An aspartate in a loop of the target, a bacterial ferredoxin, sits at one end of an acidic surface interspersed with valines and cysteines. Facing it is a helical minibinder of 80 residues. Every structure here is computed rather than measured, and every effect on binding is a model's judgment of the predicted interface.

Target sequence: MAYVVTEACIDLLDKACTEECPVDCIYEGARMMYINPDECVDCGKCMPACPNDAIFWEHKIPEEQKHFVDIAVDFCEDADASGGAEDLGPVGHDHPSIDEVAKK

Starting binder: SDHEALREIHNTFKNILVNMKLESPIKRRIHKEMRRIFAEFKKIVRKFMREGRLSRRERRKLRRYRRILAIVIRILKLLQ

Co-folded model of the target and the binder:
Amino acid sequence: MAYVVTEACIDLLDKACTEECPVDCIYEGARMMYINPDECVDCGKCMPACPNDAIFWEHKIPEEQKHFVDIAVDFCEDADASGGAEDLGPVGHDHPSIDEVAKK
Amino acid sequence: SDHEALREIHNTFKNILVNMKLESPIKRRIHKEMRRIFAEFKKIVRKFMREGRLSRRERRKLRRYRRILAIVIRILKLLQ
């Protein structure tokens, strides 16, 4: 179980959530942030920190956005987004599904 | 039960990782290693959530995680 960044983050990319993560598991793509679900400890501190209300606990995600669970898994595996977001820095791309979302 | 064991171990990792003060290089290294071990454990949690059960090998790993957590807690108390 983990917290998940959803559609509201796309093209807003506030990053306030990263300041609250005690395990530094919120990684920066090009258009949104991604939480590594294998590193997330379920503390929930990131959720109220997001000014765009983009972050949900996995079991509380609106039905129409549940695909962001798999997006986070896939992105973090493909980008090797693990071991700490600060050291890794911006990845420079997104999950392919995000590329299909119209720019705001 | 397997569910209760996973929850107990998860909560122990969480309490350490969330509450640990990263005020020295040794504490920062311990924290980083604990995050790595937690990610391994989390894969077992995700398998259990999909399949509803753990293998004998996975149950043995849970005992190993408990020992690691006990050792780390003692080390952190000594470093206070």
């Amino acid at each position: 179980m983990a917290y998940v960044v959803t559609e509201a983050c796309i093209d807003l990319l506030d990053k306030a959530c990263t300041e609250e993560c005690p395990v530094d598991c919120i990684y920066e793509g090009a258009r949104m942030m991604y939480i590594n679900p294998d590193e997330c400890v379920d503390c929930g501190k990131c959720m109220p920190a997001c000014p765009n209300d983009a972050i949900f606990w996995e079991h509380k995600i609106p039905e129409e956005q549940k695909h962001f669970v798999d997006i986070a898994v896939d992105f973090c595996e493909d980008a090797d987004a693990s071991g700490g977001a600060e050291d890794l820095g911006p990845v420079g791309h997104d999950h392919p599904s995000i590329d299909e979302v119209a720019k705001k | 039960s397997d569910h209760e064991a996973l929850r107990e171990i998860h909560n122990t990792f969480k309490n350490i990782l969330v509450n640990m003060k990263l005020e020295s290089p040794i504490k920062r290294r311990i924290h980083k290693e604990m995050r790595r071990i937690f990610a391994e454990f989390k894969k077992i949690v995700r398998k259990f959530m999909r399949e509803g059960r753990l293998s004998r090998r996975e149950r043995r790993k849970l005992r190993r995680y408990r020992r690691i957590l006990a050792i780390v807690i003692r080390i952190l108390k000594l470093l206070q």

That aspartate is target Asp38, which forms a salt bridge with binder Arg46. Also on the binder's second helix, Lys42 and Arg35 hydrogen-bond to the target backbone, and Phe38 lies against target Glu39, Cys40 and Val41. The first helix contributes His10, Lys14 and Leu17. Each variant is made from and compared with the reference, the best design so far.

Owing to a pair of changes, arginine 35 to glutamate and lysine 43 to leucine, the complex is predicted to weaken sharply. Binder Arg35 originally rests on target Val23 and hydrogen-bonds to its backbone, while binder Lys43 only grazes target Asp38. The variant cannot be placed reliably, but losing positive charge opposite an acidic surface is a plausible cause.

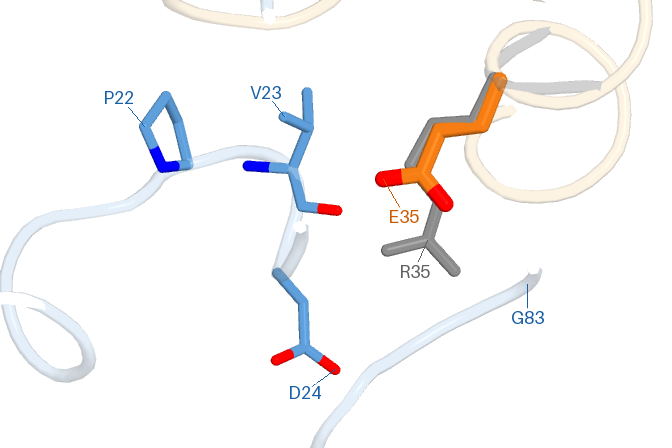
Arginine 35 to glutamate, overlaid on the reference pose, with the old side chain gray, the new one orange and target Pro22, Val23, Asp24 and Gly83 blue. In every panel, a dashed line is a polar contact in that particular model; a bond that most other predictions lack is treated as absent in the text.

Relative to the reference, changing histidine 10 to arginine, leucine 17 to proline and phenylalanine 38 to leucine is predicted to strongly disfavor complex formation. The original residues touch target Asp42, Val23 and Val41, among others. No dependable pose emerges; proline may disrupt the first helix, though its effect is not isolated.

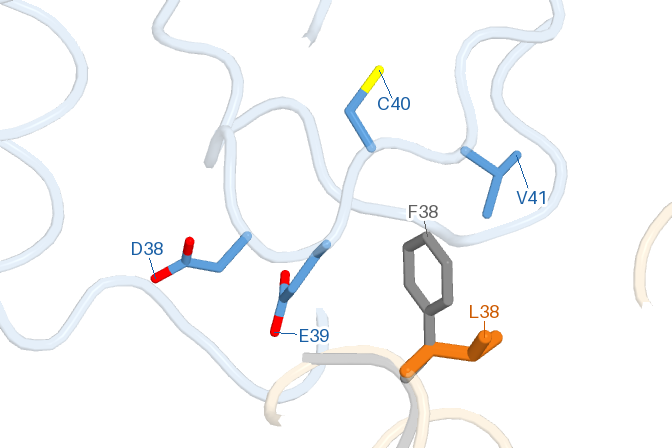
Phenylalanine 38 to leucine, overlaid on the reference pose beside target Asp38 through Val41.

Next come arginine 35 to methionine and arginine 46 to leucine: predicted binding worsens greatly. The pose is uncertain, but neither hydrophobic replacement could reproduce the hydrogen bond to target Val23 or the salt bridge to target Asp38.

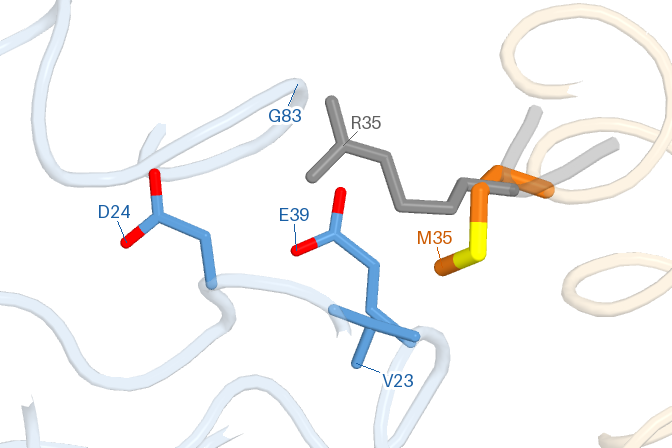
Arginine 35 to methionine, with target Val23, Asp24, Glu39 and Gly83.

As far as predicted binding goes, changing lysine 14 to phenylalanine, leucine 17 to glutamate and histidine 31 to tyrosine is highly detrimental. In the reference, binder Lys14 hydrogen-bonds to the backbone of target Asp42, and the other two residues cover target Val23. A carboxylate beside that valine may be costly, although there is no trustworthy pose to check.

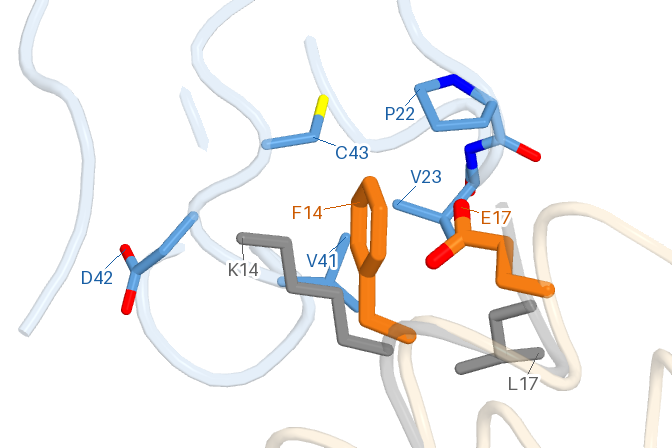
Lysine 14 to phenylalanine and leucine 17 to glutamate, overlaid on the reference pose near target Val23, Val41, Asp42 and Cys43.

With lysine 14 changed to alanine, lysine 32 to glycine and phenylalanine 38 to tyrosine, modelled binding appears enhanced. Binder Tyr38 keeps the ring's contacts, reaches target Asp38 and hydrogen-bonds to the backbone of target Cys40. Binder Ala14 retains only target Val41, and position 32 has no steady partner. Binder Arg35 also gains hydrogen bonds to target Asp24 and Tyr27. No single change can take the credit, and all three enter the new reference.

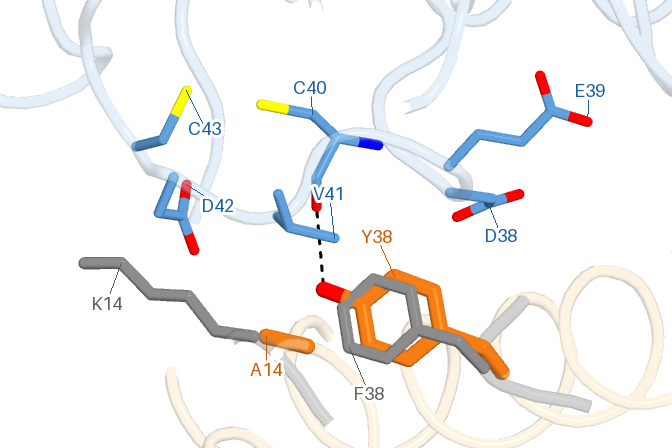
Phenylalanine 38 to tyrosine and lysine 14 to alanine, with target Asp38 through Cys43.

Owing to a single change, leucine 17 to phenylalanine, the complex is expected to weaken greatly. The ring presses on target Pro22, Val23 and Val41, which leucine only brushes, but binder Arg35 loses its links to target Asp24, Tyr27 and Glu39. The extra bulk may shift the interface, showing that closer local contact need not help.

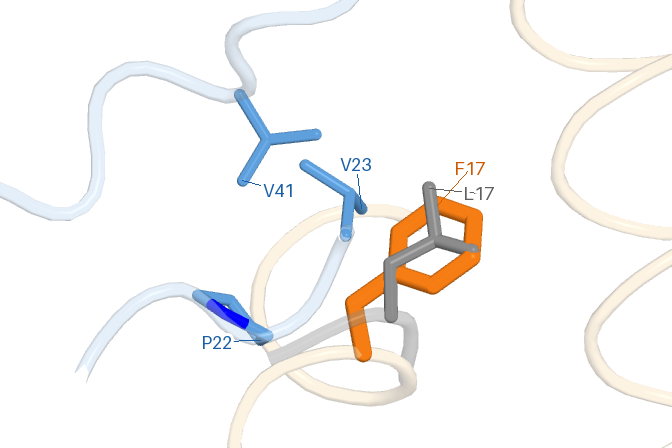
Leucine 17 to phenylalanine, with the old binder overlaid on the new pose beside target Pro22, Val23 and Val41.

Relative to the reference, changing tyrosine 38 to phenylalanine and valine 45 to tyrosine seems to favor the modelled complex. Binder position 38 gives up its hydrogen bond but stays against target Glu39 and Val41. Binder Tyr45 settles on target Met1, which valine scarcely reaches, and this may outweigh the loss. Both changes are carried forward.

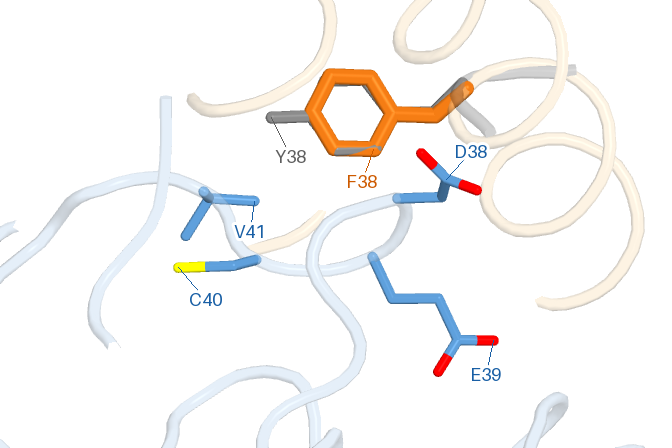
Tyrosine 38 to phenylalanine, with target Asp38 through Val41.

The next change is asparagine 11 to aspartate: predicted binding holds. Neither side chain has a lasting target contact, which probably explains why the added negative charge is tolerated. The reference stays as it is.

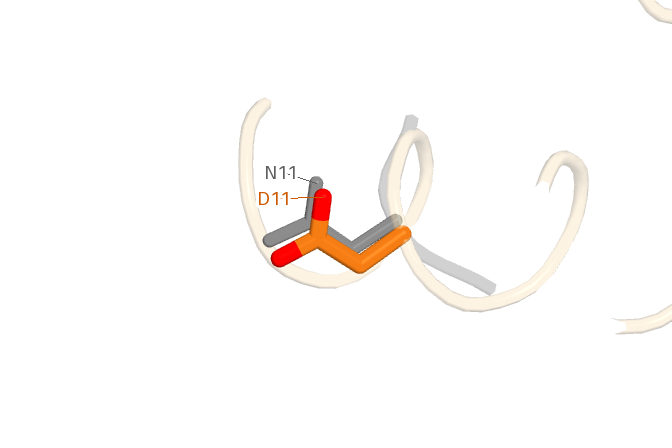
Asparagine 11 to aspartate, with no target residue near enough to draw.

For predicted binding, changing glycine 32 to lysine is beneficial. The restored lysine only skims target Asp87, so direct contact explains little. It may steady the helix, since glycine is a poor helix former, and its charge suits an acidic partner. Elsewhere, binder His10 trades contact with target Val41 for Asp42, and binder Leu17 regains target Val23. This variant becomes the reference.

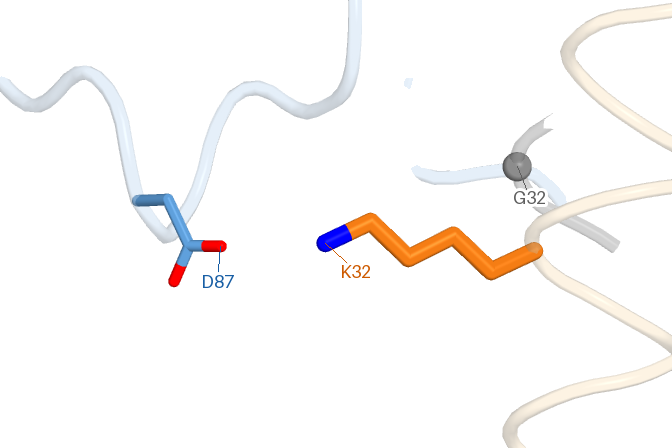
Glycine 32 to lysine, with target Asp87.

With lysine 43 changed to arginine and isoleucine 68 to leucine, computed binding appears unaffected. Binder Lys43 by now forms a salt bridge with target Asp38, and arginine preserves it. Position 68, on the binder's third helix, has no regular partner on the target. Neither change is kept.

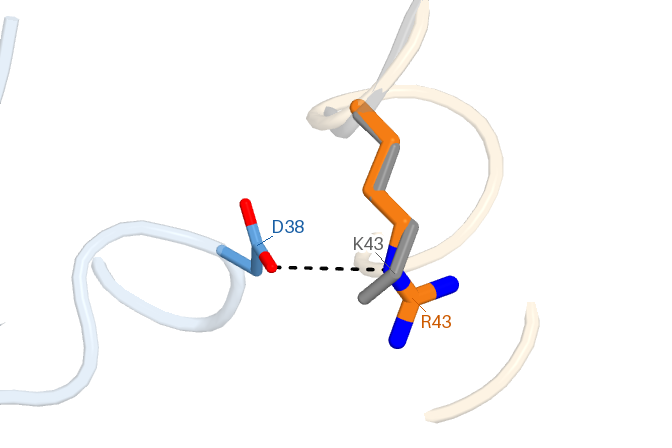
Lysine 43 to arginine, with target Asp38.

Owing to the changes arginine 35 to histidine and phenylalanine 38 to leucine, the modelled complex weakens severely. Binder His35 still touches target Val23, but its hydrogen bond goes to the backbone of target Glu39 instead. Binder Leu38 hardly reaches the loop that the ring covers. Lost reach at either position could be responsible.

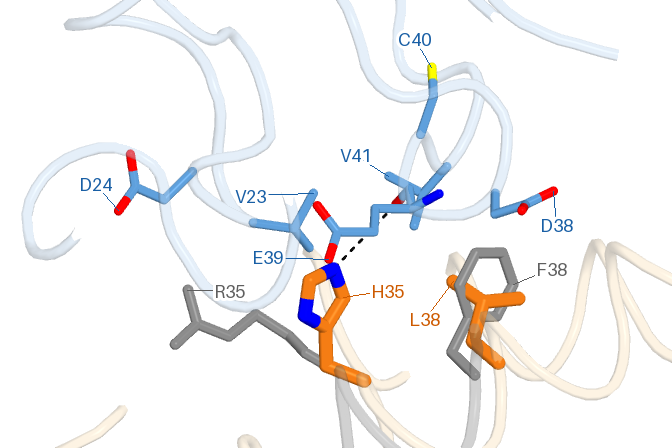
Phenylalanine 38 to leucine and arginine 35 to histidine, with target Val23, Asp24 and Asp38 through Val41.

Relative to the reference, phenylalanine 38 to histidine is predicted to leave complex formation about the same. The smaller ring loses target Cys40 but still lies on Glu39 and Val41, while binder Lys42 gains a salt bridge to target Asp42. A flat ring may matter more here than strong hydrophobicity. The reference keeps phenylalanine.

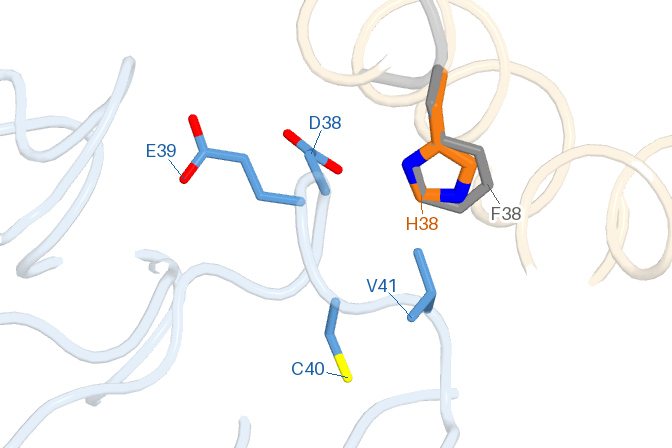
Phenylalanine 38 to histidine, with target Asp38 through Val41.

Now consider lysine 43 to glutamate with arginine 46 to alanine: predicted binding becomes far worse. Both original side chains pair with target Asp38. Alanine loses that partner and target Pro37, while glutamate puts a like charge beside the aspartate. Attraction probably turns into repulsion.

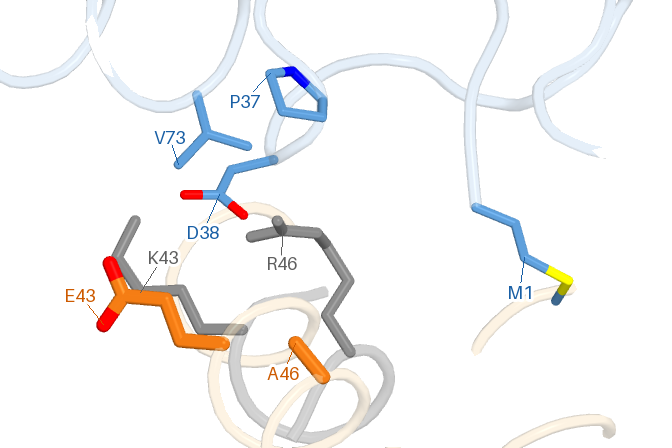
Arginine 46 to alanine and lysine 43 to glutamate, with target Met1, Pro37, Asp38 and Val73.

As far as computed binding goes, changing histidine 31 to isoleucine, phenylalanine 38 to tryptophan and lysine 43 to asparagine is strongly detrimental. Binder Trp38 keeps the ring's contacts and adds a hydrogen bond to target Cys40, and position 31 remains marginal. However, binder Asn43 loses the salt bridge to target Asp38, and binder Arg35 stops resting on target Val23 and pairs with Glu39. The missing charge or the larger ring may be to blame.

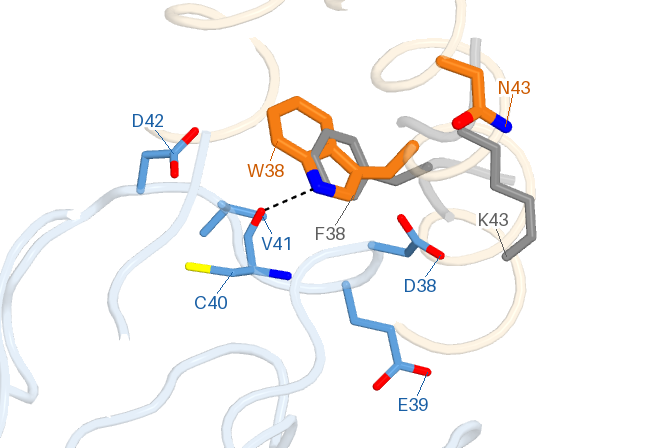
Phenylalanine 38 to tryptophan and lysine 43 to asparagine, with target Asp38 through Asp42.

With isoleucine 26 changed to glutamate and phenylalanine 38 to histidine, predicted binding appears unaffected. Binder position 26 makes no steady target contact in either form, and binder His38 again lies on target Glu39 and Val41. The result matches that of histidine alone, and neither change is retained.

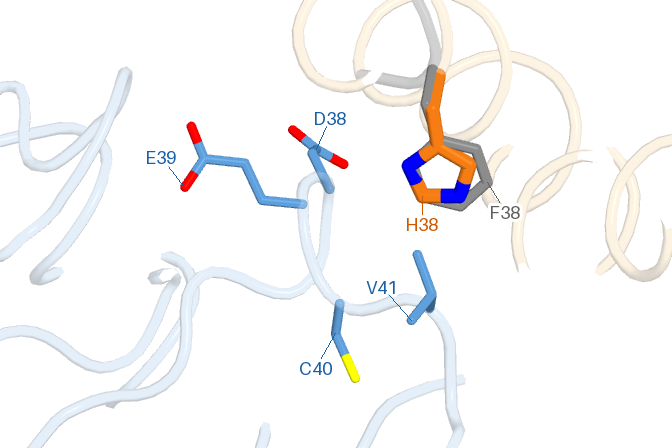
Phenylalanine 38 to histidine, beside target Asp38, Glu39, Cys40 and Val41.

Owing to the changes alanine 14 to arginine, alanine 39 to lysine and arginine 46 to lysine, the complex is predicted to weaken. Binder Arg14 gains contact with target Val41 and Cys43, and binder Lys39 with target Asp38 and Glu39. Binder Lys46 keeps its salt bridge but loses target Pro37, while binder Lys43 lets go of target Asp38 and binder His10 loses its hydrogen bond to target Asp42. The longer side chains may displace existing interactions, suggesting that the placement of positive charge matters more than its amount.

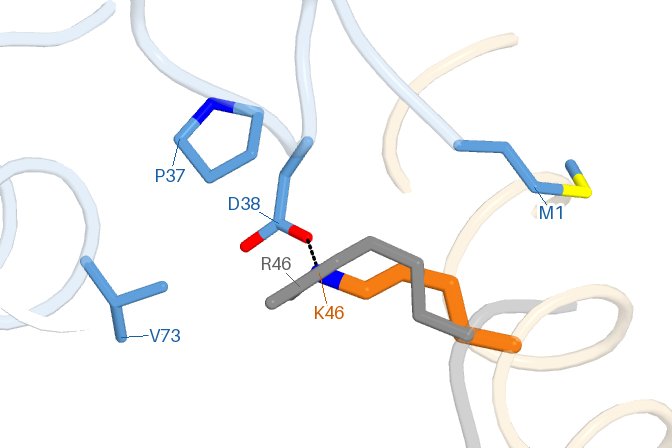
Arginine 46 to lysine, with target Met1, Pro37, Asp38 and Val73.

The best design overall is the variant that restores binder Lys32: SDHEALREIHNTFANILVNMKLESPIKRRIHKEMRRIFAEFKKIYRKFMREGRLSRRERRKLRRYRRILAIVIRILKLLQ

Its predicted binding is far better than that of the starting design, and its interface is modelled with confidence. Because positions 32 and 38 revert, only lysine 14 to alanine and valine 45 to tyrosine remain. Neither is tested alone, and neither is among the main contacts of the final model, so those contacts do not fully explain the gain.

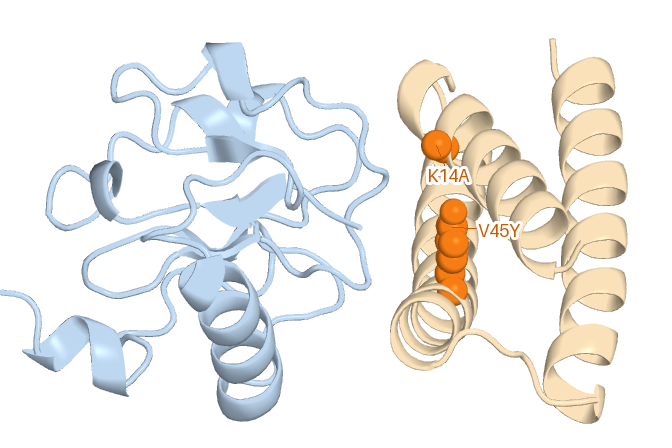
The final complex, with the target pale blue, the binder pale orange and side chains that differ from the start as orange spheres.

The predictions favor a binder whose second helix carries most of the interface. Its Lys43 and Arg46 supply positive charge to target Asp38, with arginine also acceptable at 43. Its Lys42 donates hydrogen bonds to the backbone of target Met1, Pro37 and Cys40, and its Arg35 does the same for target Val23. Binder position 38 suits a moderately sized flat ring against target Glu39 and Val41, whether phenylalanine, histidine or probably tyrosine. In support, the favored binder has His10 beside target Asp42, Leu17 and Val18 against target Val23 and Pro22, the Ala14 and Tyr45 pair, and lysine rather than glycine at 32.

The predictions argue directly against phenylalanine at binder position 17. From combined changes, they also caution against proline or glutamate there, replacing Arg35, putting leucine or tryptophan at 38, and removing or reversing the positive charges that face target Asp38.